# Reading a minibinder's interface with a cupin

The starting design is a 64-residue minibinder that lays two helices and a C-terminal tail against its target, a cupin from Hyphomicrobiales. The structures are computed, as is each effect on binding, which reflects how a predictive model judges the interface and not a measurement.

Target sequence: MSAAFDVLHLTENATGESHFSQFDLPLKETRFAPPALPFLVSPVMPTKGYVAIRIPVGWVGELHQSPHRQILFCMAGALKVTASDGEVRLVEAGSVWQMEDVQGKGHWSEVPSQVPFDAVILLLDGEA

Starting design: MEVEDMTDEELFAEIGRVRRAASRARRRGEADSPPSLASRRRGRRLYDQLDRTHDPKDGYFIDV

Predicted structure:
Amino acid sequence: MSAAFDVLHLTENATGESHFSQFDLPLKETRFAPPALPFLVSPVMPTKGYVAIRIPVGWVGELHQSPHRQILFCMAGALKVTASDGEVRLVEAGSVWQMEDVQGKGHWSEVPSQVPFDAVILLLDGEA
Amino acid sequence: MEVEDMTDEELFAEIGRVRRAASRARRRGEADSPPSLASRRRGRRLYDQLDRTHDPKDGYFIDV
């Protein structure tokens, strides 16, 4: 059983280029309700709230900085994301994507799937 | 034309101008020029102002 939860991470390098990396949320075994089997839990992440979005098929966005630090959970469809350094990633159902490119050259996105891109976005509170 | 005095409609329009300028600068290889840096700093102020003035019941300015 994996002790980690993978997150796609969009950050900025020293020259303001956005770029992708990956990090894992650490998961710790937790015995919440004995005699039920334990399960794994990450640390609590503070948020300012959440929204749900649906982006239509064929949507193409513009190059932009992320307005906020945020983490996105994709429920359906896919989003093709291009960082300013040219790297491309696909965010699809089951993907978790944290955006922190708030100061630099930004990124742009489009919906390549034949169904809408459905996601929940949590607005992150404070520093990463 | 102070950012603090803009309506939401003016803020959205100005954000659009900043984004189009960023796209143009990228295509020209000018993303590191002083005007491009100033434009991105202005974009940051526009987002921050929108955050301060929007009604939470109307949602947040969200983009992907």

The binder's first helix rests on the target's L63, H64 and S84, and the loop after it forms a salt bridge from D32 to target K105. The second helix runs along target loops 66–68 and 102–105. The tail reaches the target's strands, ending at V64.

Each variant is compared with the baseline, the best design so far. Changes always name binder residues.

## R40→L

What does leucine at 40 mean for binding? Predicted binding is reduced. In the second helix, R40 lies against target G104 and K105. Leucine keeps that packing and adds a backbone hydrogen bond to target Q65, which binder Y47 now also touches. These contacts do not explain the decline.

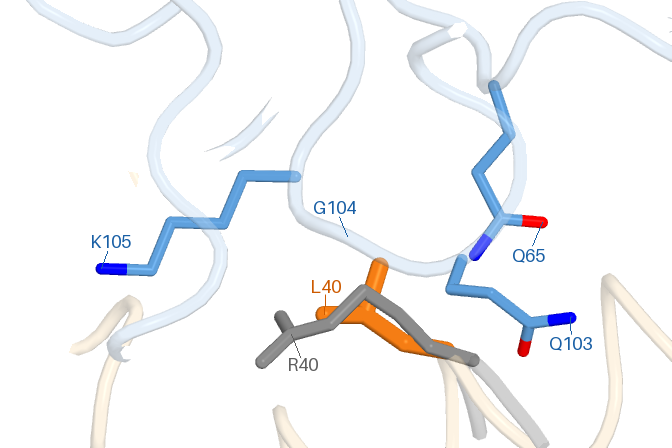
R40→L near target Q65, G104 and K105, with the old side chain gray, the new one orange and target residues blue. These views use one predicted model apiece and draw its polar contacts as dashes; the discussion ignores those that don't recur across predictions.

## R44→L

Is this variant worse than the baseline? Yes, it is predicted to be far worse. One turn along the helix, R44 hydrogen-bonds to the backbone of target S66, P67 and V102 and touches Q103. Leucine's side chain cannot donate hydrogen bonds, which probably explains why no reliable binding arrangement emerges.

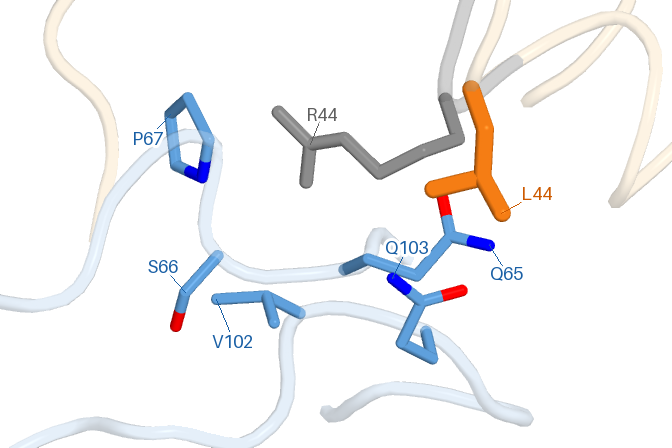
R44→L beside target S66, P67, V102 and Q103.

## D63→E

What is the effect of a longer acid in the tail? It is unfavourable: modelled binding suffers. Both residues lie against target H64 and P67 and bond through their backbone to Q70, and binder Y47 gains contact with target Q65. No lost contact accounts for the result, though the extra carbon may place the charge less well.

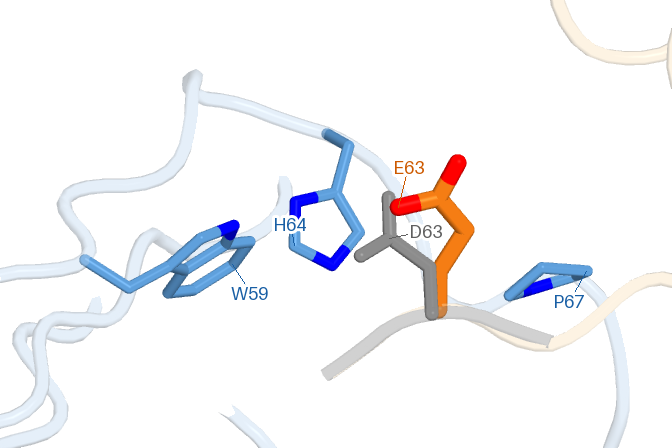
D63→E with target W59, H64 and P67.

## Y47→H

Does histidine at 47 give tighter binding? No, the prediction is much weaker. Y47, in the second helix, rests on target P67, and aromatic rings stack well against proline. With the smaller, more polar histidine, the model cannot place the binder with confidence, perhaps because that stacking weakens.

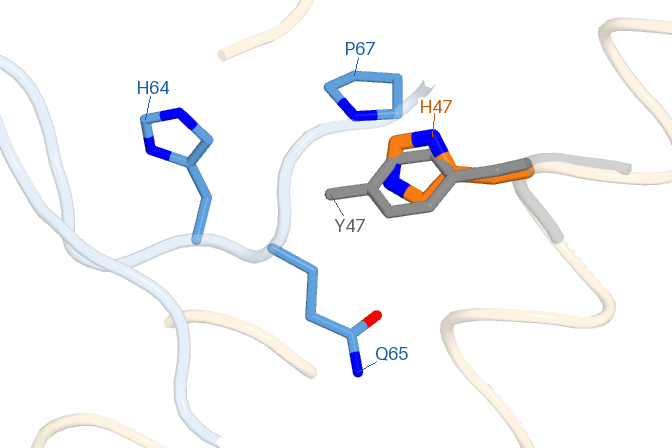
Y47→H laid onto the earlier design's pose, near target H64, Q65 and P67.

## D51→L

What should we expect from leucine at 51? Binding is likely impaired. Late in the second helix, D51 touches and hydrogen-bonds to target H68. Leucine retains only the touch, and binder Y60 loses contact with target L123. The histidine seems to want a polar partner.

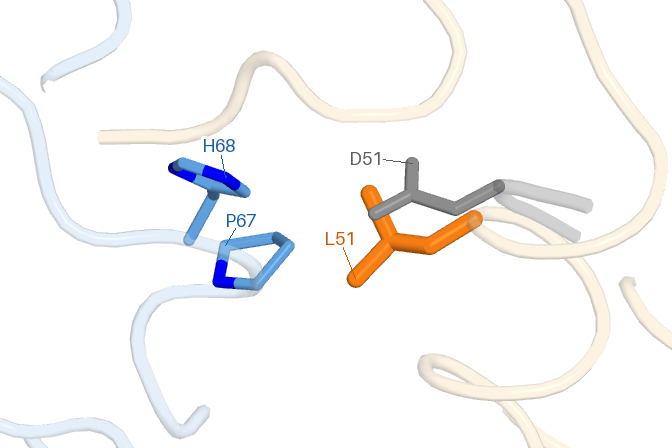
D51→L beside target P67 and H68.

## V64→I

What follows from enlarging the last residue? Computed binding drops sharply. V64 nestles against target W59 and L79 while its backbone hydrogen-bonds to H107 and S109. Isoleucine is only one carbon larger, yet leaves no dependable pose, suggesting a pocket with little spare room.

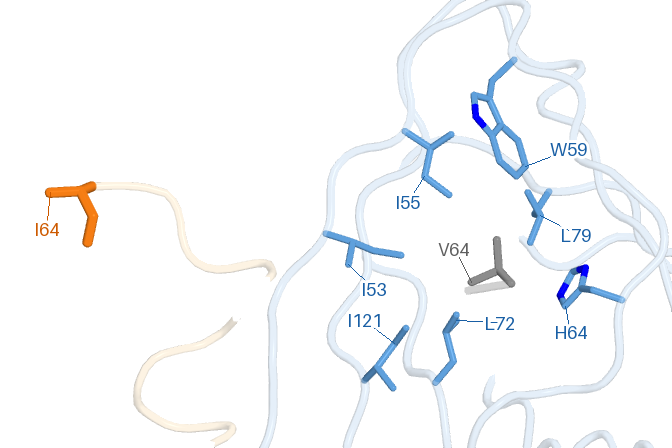
V64→I laid onto the earlier design's pose, among target I53, I55, W59, L72 and L79.

## F61→M

Is methionine worse than phenylalanine here? Yes, it is predicted to be worse. Either tail residue contacts target P67, so the contacts alone do not separate them. A flat, rigid ring may cover proline better than a flexible chain does.

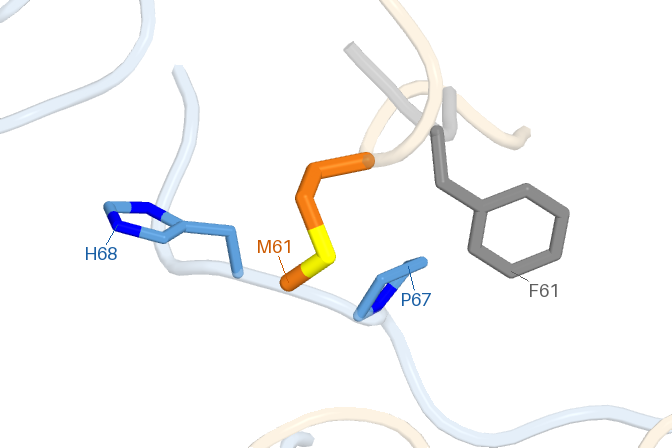
F61→M next to target P67 and H68.

## V64→T

How does threonine at the terminus affect binding? The predicted effect is strongly unfavourable, and the binder's placement becomes uncertain. Threonine has roughly valine's shape but puts a hydroxyl where a methyl would face hydrophobic surroundings, including target W59 and L79. Taken with isoleucine, this suggests the pocket selects for both size and nonpolar character.

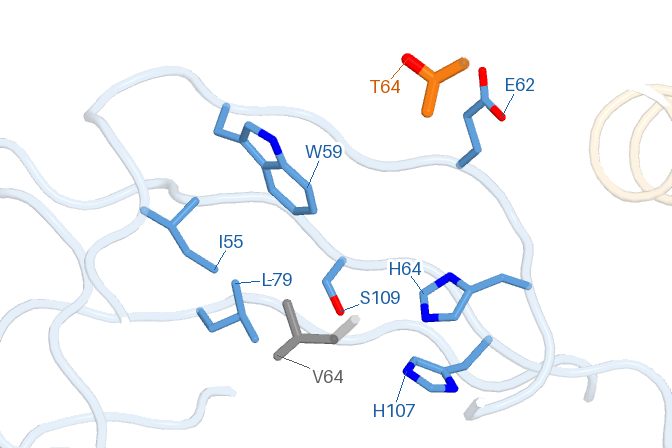
V64→T laid onto the earlier design's pose, near target W59, L79, H107 and S109.

## S23→T

Does threonine at 23 bind more tightly than serine? Yes, according to the prediction. Both only graze target L63 from the first helix, so the contacts offer no clear explanation, although the added methyl might steady the side chain. S23→T is carried forward into the baseline.

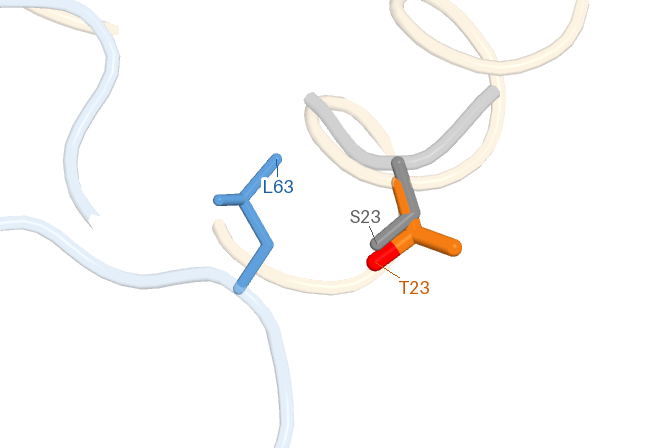
S23→T beside target L63.

## D63→N

What is the outlook for asparagine at 63? Binding is likely to be severely impaired. Aspartate sits against target H64 and P67 with a backbone bond to Q70, whereas its neutral counterpart yields no trustworthy pose. Since glutamate also fell short, the site appears to favor both negative charge and short reach.

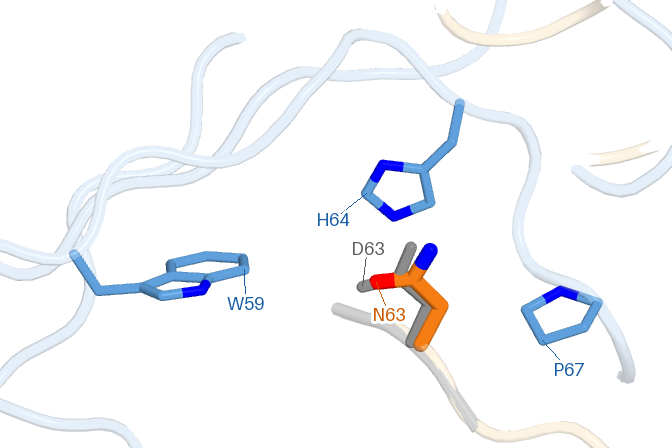
D63→N with target W59, H64 and P67.

## R20→G

What happens when position 20 loses its side chain? Predicted binding is reduced. R20 only brushes target E62, as does glycine. The change may cost attraction to that acid, and glycine also tends to loosen a helix such as this first one.

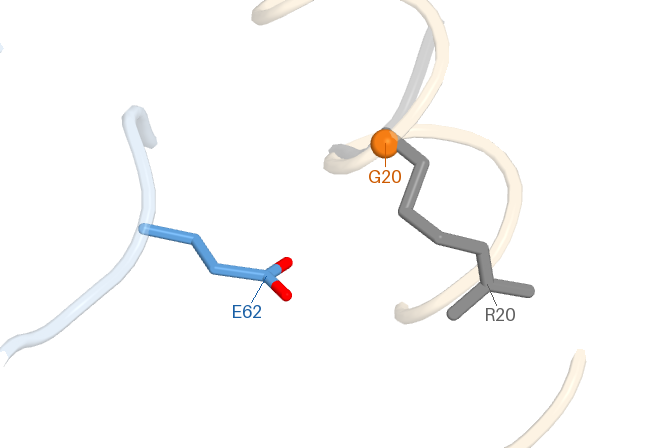
R20→G near target E62.

## R20→Y

Is tyrosine at 20 worse than the baseline's arginine? Yes, far worse in the model. It makes no stable target contact, and the interface rearranges. Binder R19 gains contact with target E62, and T23 hydrogen-bonds to E62 and the L63 backbone. Meanwhile, binder R26 loses its bond to the target's S84 backbone, and binder A31 and R40 leave target K105 and G104, respectively. Both replacements remove a positive charge near E62, a plausible shared cause.

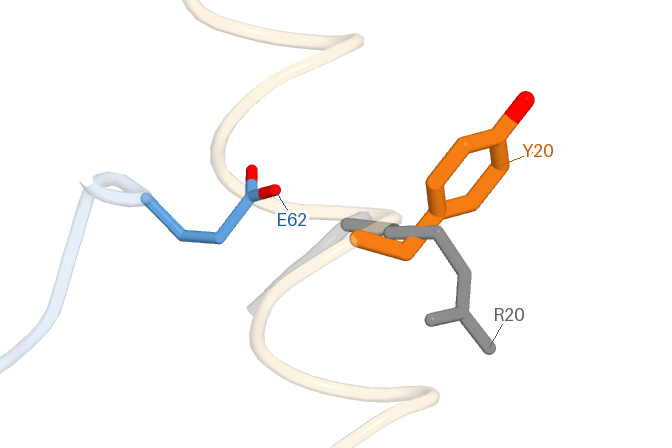
R20→Y near target E62.

## G43→E

How does glutamate at 43 affect the interface? Favourably: computed binding improves. Glycine in the second helix scarcely reaches target Q65, while glutamate lies against it and hydrogen-bonds to its backbone. Binder R19, R20 and T23 also engage target E62, although binder A31 loses contact with target K105. Filling the gap probably helps, as may glutamate's greater preference for helices. G43→E joins S23→T in the baseline.

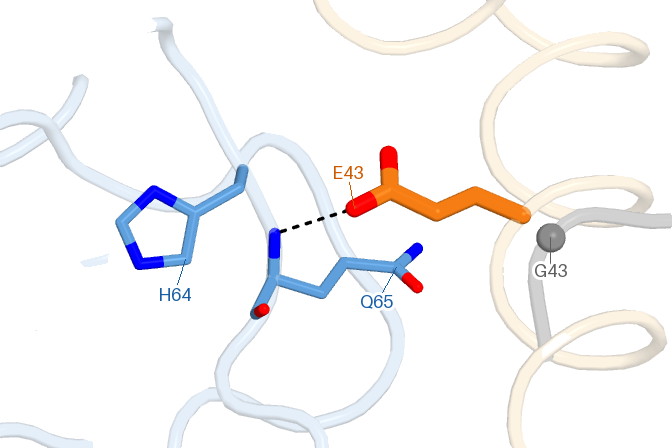
G43→E beside target H64 and Q65.

## R19→I

Does isoleucine at 19 tighten binding? No, modelled binding is much weaker, with no convincing placement. In the baseline, R19 extends from the first helix to target E62 and H64. A short, branched hydrocarbon presumably lacks the reach and charge for this polar patch.

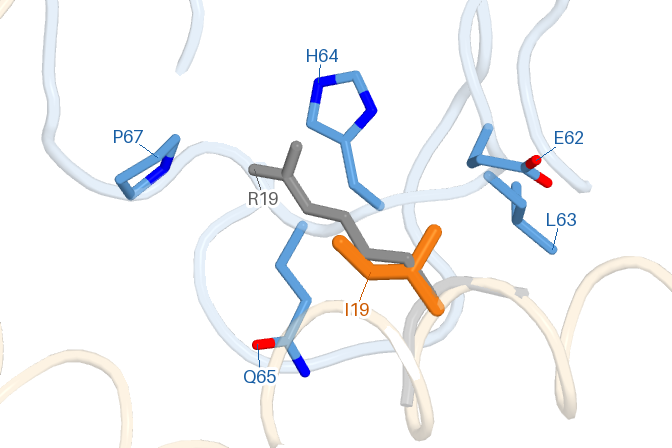
R19→I laid onto the earlier design's pose, near target E62, L63 and H64.

## L37→K

What is expected of lysine at 37? Binding is likely comparable to the baseline. Neither residue holds a contact with the target from this spot early in the second helix, which may explain the tolerance. Binder A31 regains target K105, while binder R44 loses its touch on target Q103. The baseline keeps leucine.

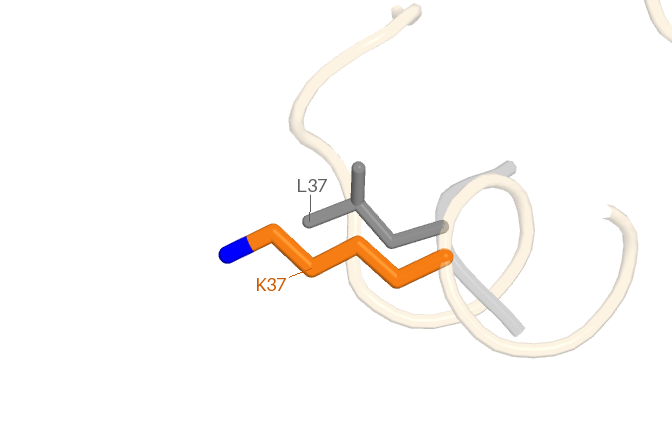
L37→K, with no target residue close enough to be drawn.

## R44→L with T23 and E43 present

What does leucine at 44 do in this setting? Predicted binding again falls steeply. Here R44 bonds through its own backbone to target Q65, hydrogen-bonds to the backbone of S66, P67 and V102, and packs against V102 and Q103. Leucine merely touches Q65 and Q103. The missing bonds support the inference that arginine ties the two target loops to the binder.

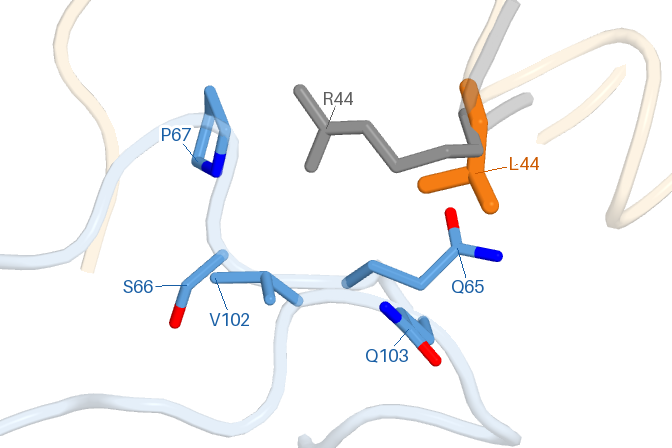
R44→L among target Q65, S66, P67, V102 and Q103.

## Y60→F

Is the design worse without this tail residue's hydroxyl? No, it is predicted to be about equivalent. Both rings lean on target L123, a nonpolar contact that seems not to need the hydroxyl. Tyrosine stays in the baseline.

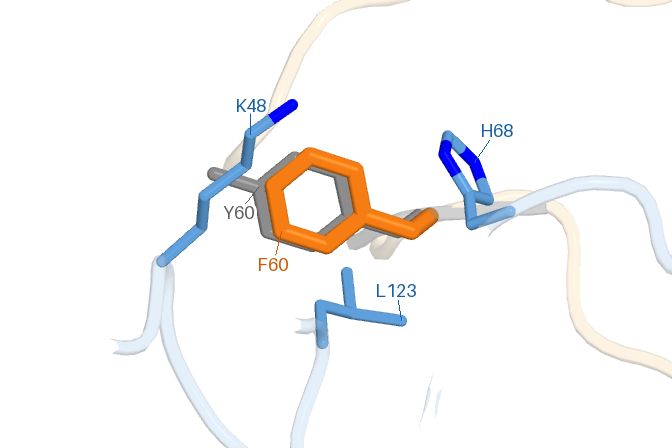
Y60→F with target K48, H68 and L123.

## R40→L with T23 and E43 present

How does leucine at 40 fare in this setting? Unfavourably: computed binding suffers. Like arginine, it touches target G104 and makes a backbone bond to Q65, but binder R20 loses contact with target E62. The local contacts again give no explanation; arginine's charge or length may matter in ways they do not show.

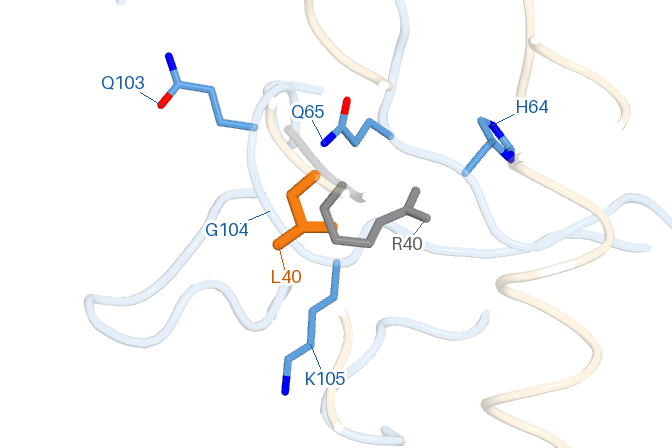
R40→L near target Q65, Q103, G104 and K105.

## What the target wants

The best design carries S23→T + G43→E. It is predicted to bind far better than the starting design, with a confidently modelled interface.

Final design: MEVEDMTDEELFAEIGRVRRAATRARRRGEADSPPSLASRRRERRLYDQLDRTHDPKDGYFIDV

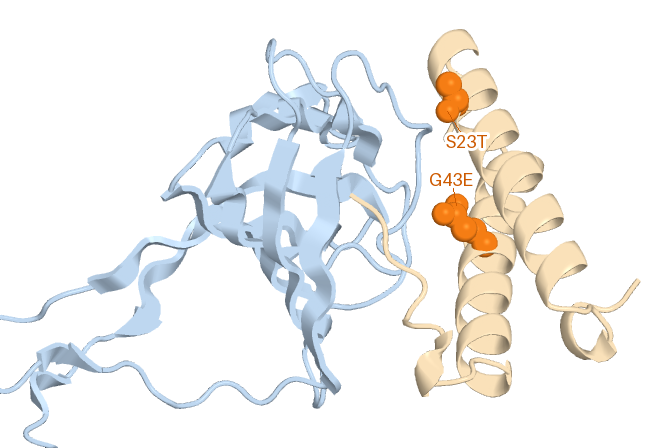
The final complex, with the target pale blue, the binder pale orange and the side chains that differ from the start as orange spheres.

The predictions favor polar side chains along the target's loops. In the first helix, that means arginines at 19 and 20 near target E62, and threonine at 23, which in the final design hydrogen-bonds to E62 and the L63 backbone. In the second, they favor arginine at 40, glutamate at 43 against target Q65, aspartate at 51 for target H68, and especially arginine at 44 to bond with exposed target backbone.

Around target P67, they favor the aromatic rings of binder Y47 and F61. The tail does best ending in a short acid, D63, and a small nonpolar residue, V64, which meets target I55, W59 and L79. Position 60 accepts either tyrosine or phenylalanine, and position 37 either leucine or lysine.

The predictions argue against trading the interface's charged side chains for hydrophobic ones, and against assuming that a similar residue is safe at 63 or 64. Both predicted gains come from giving a slightly or substantially larger polar side chain to a small residue that only grazed the target.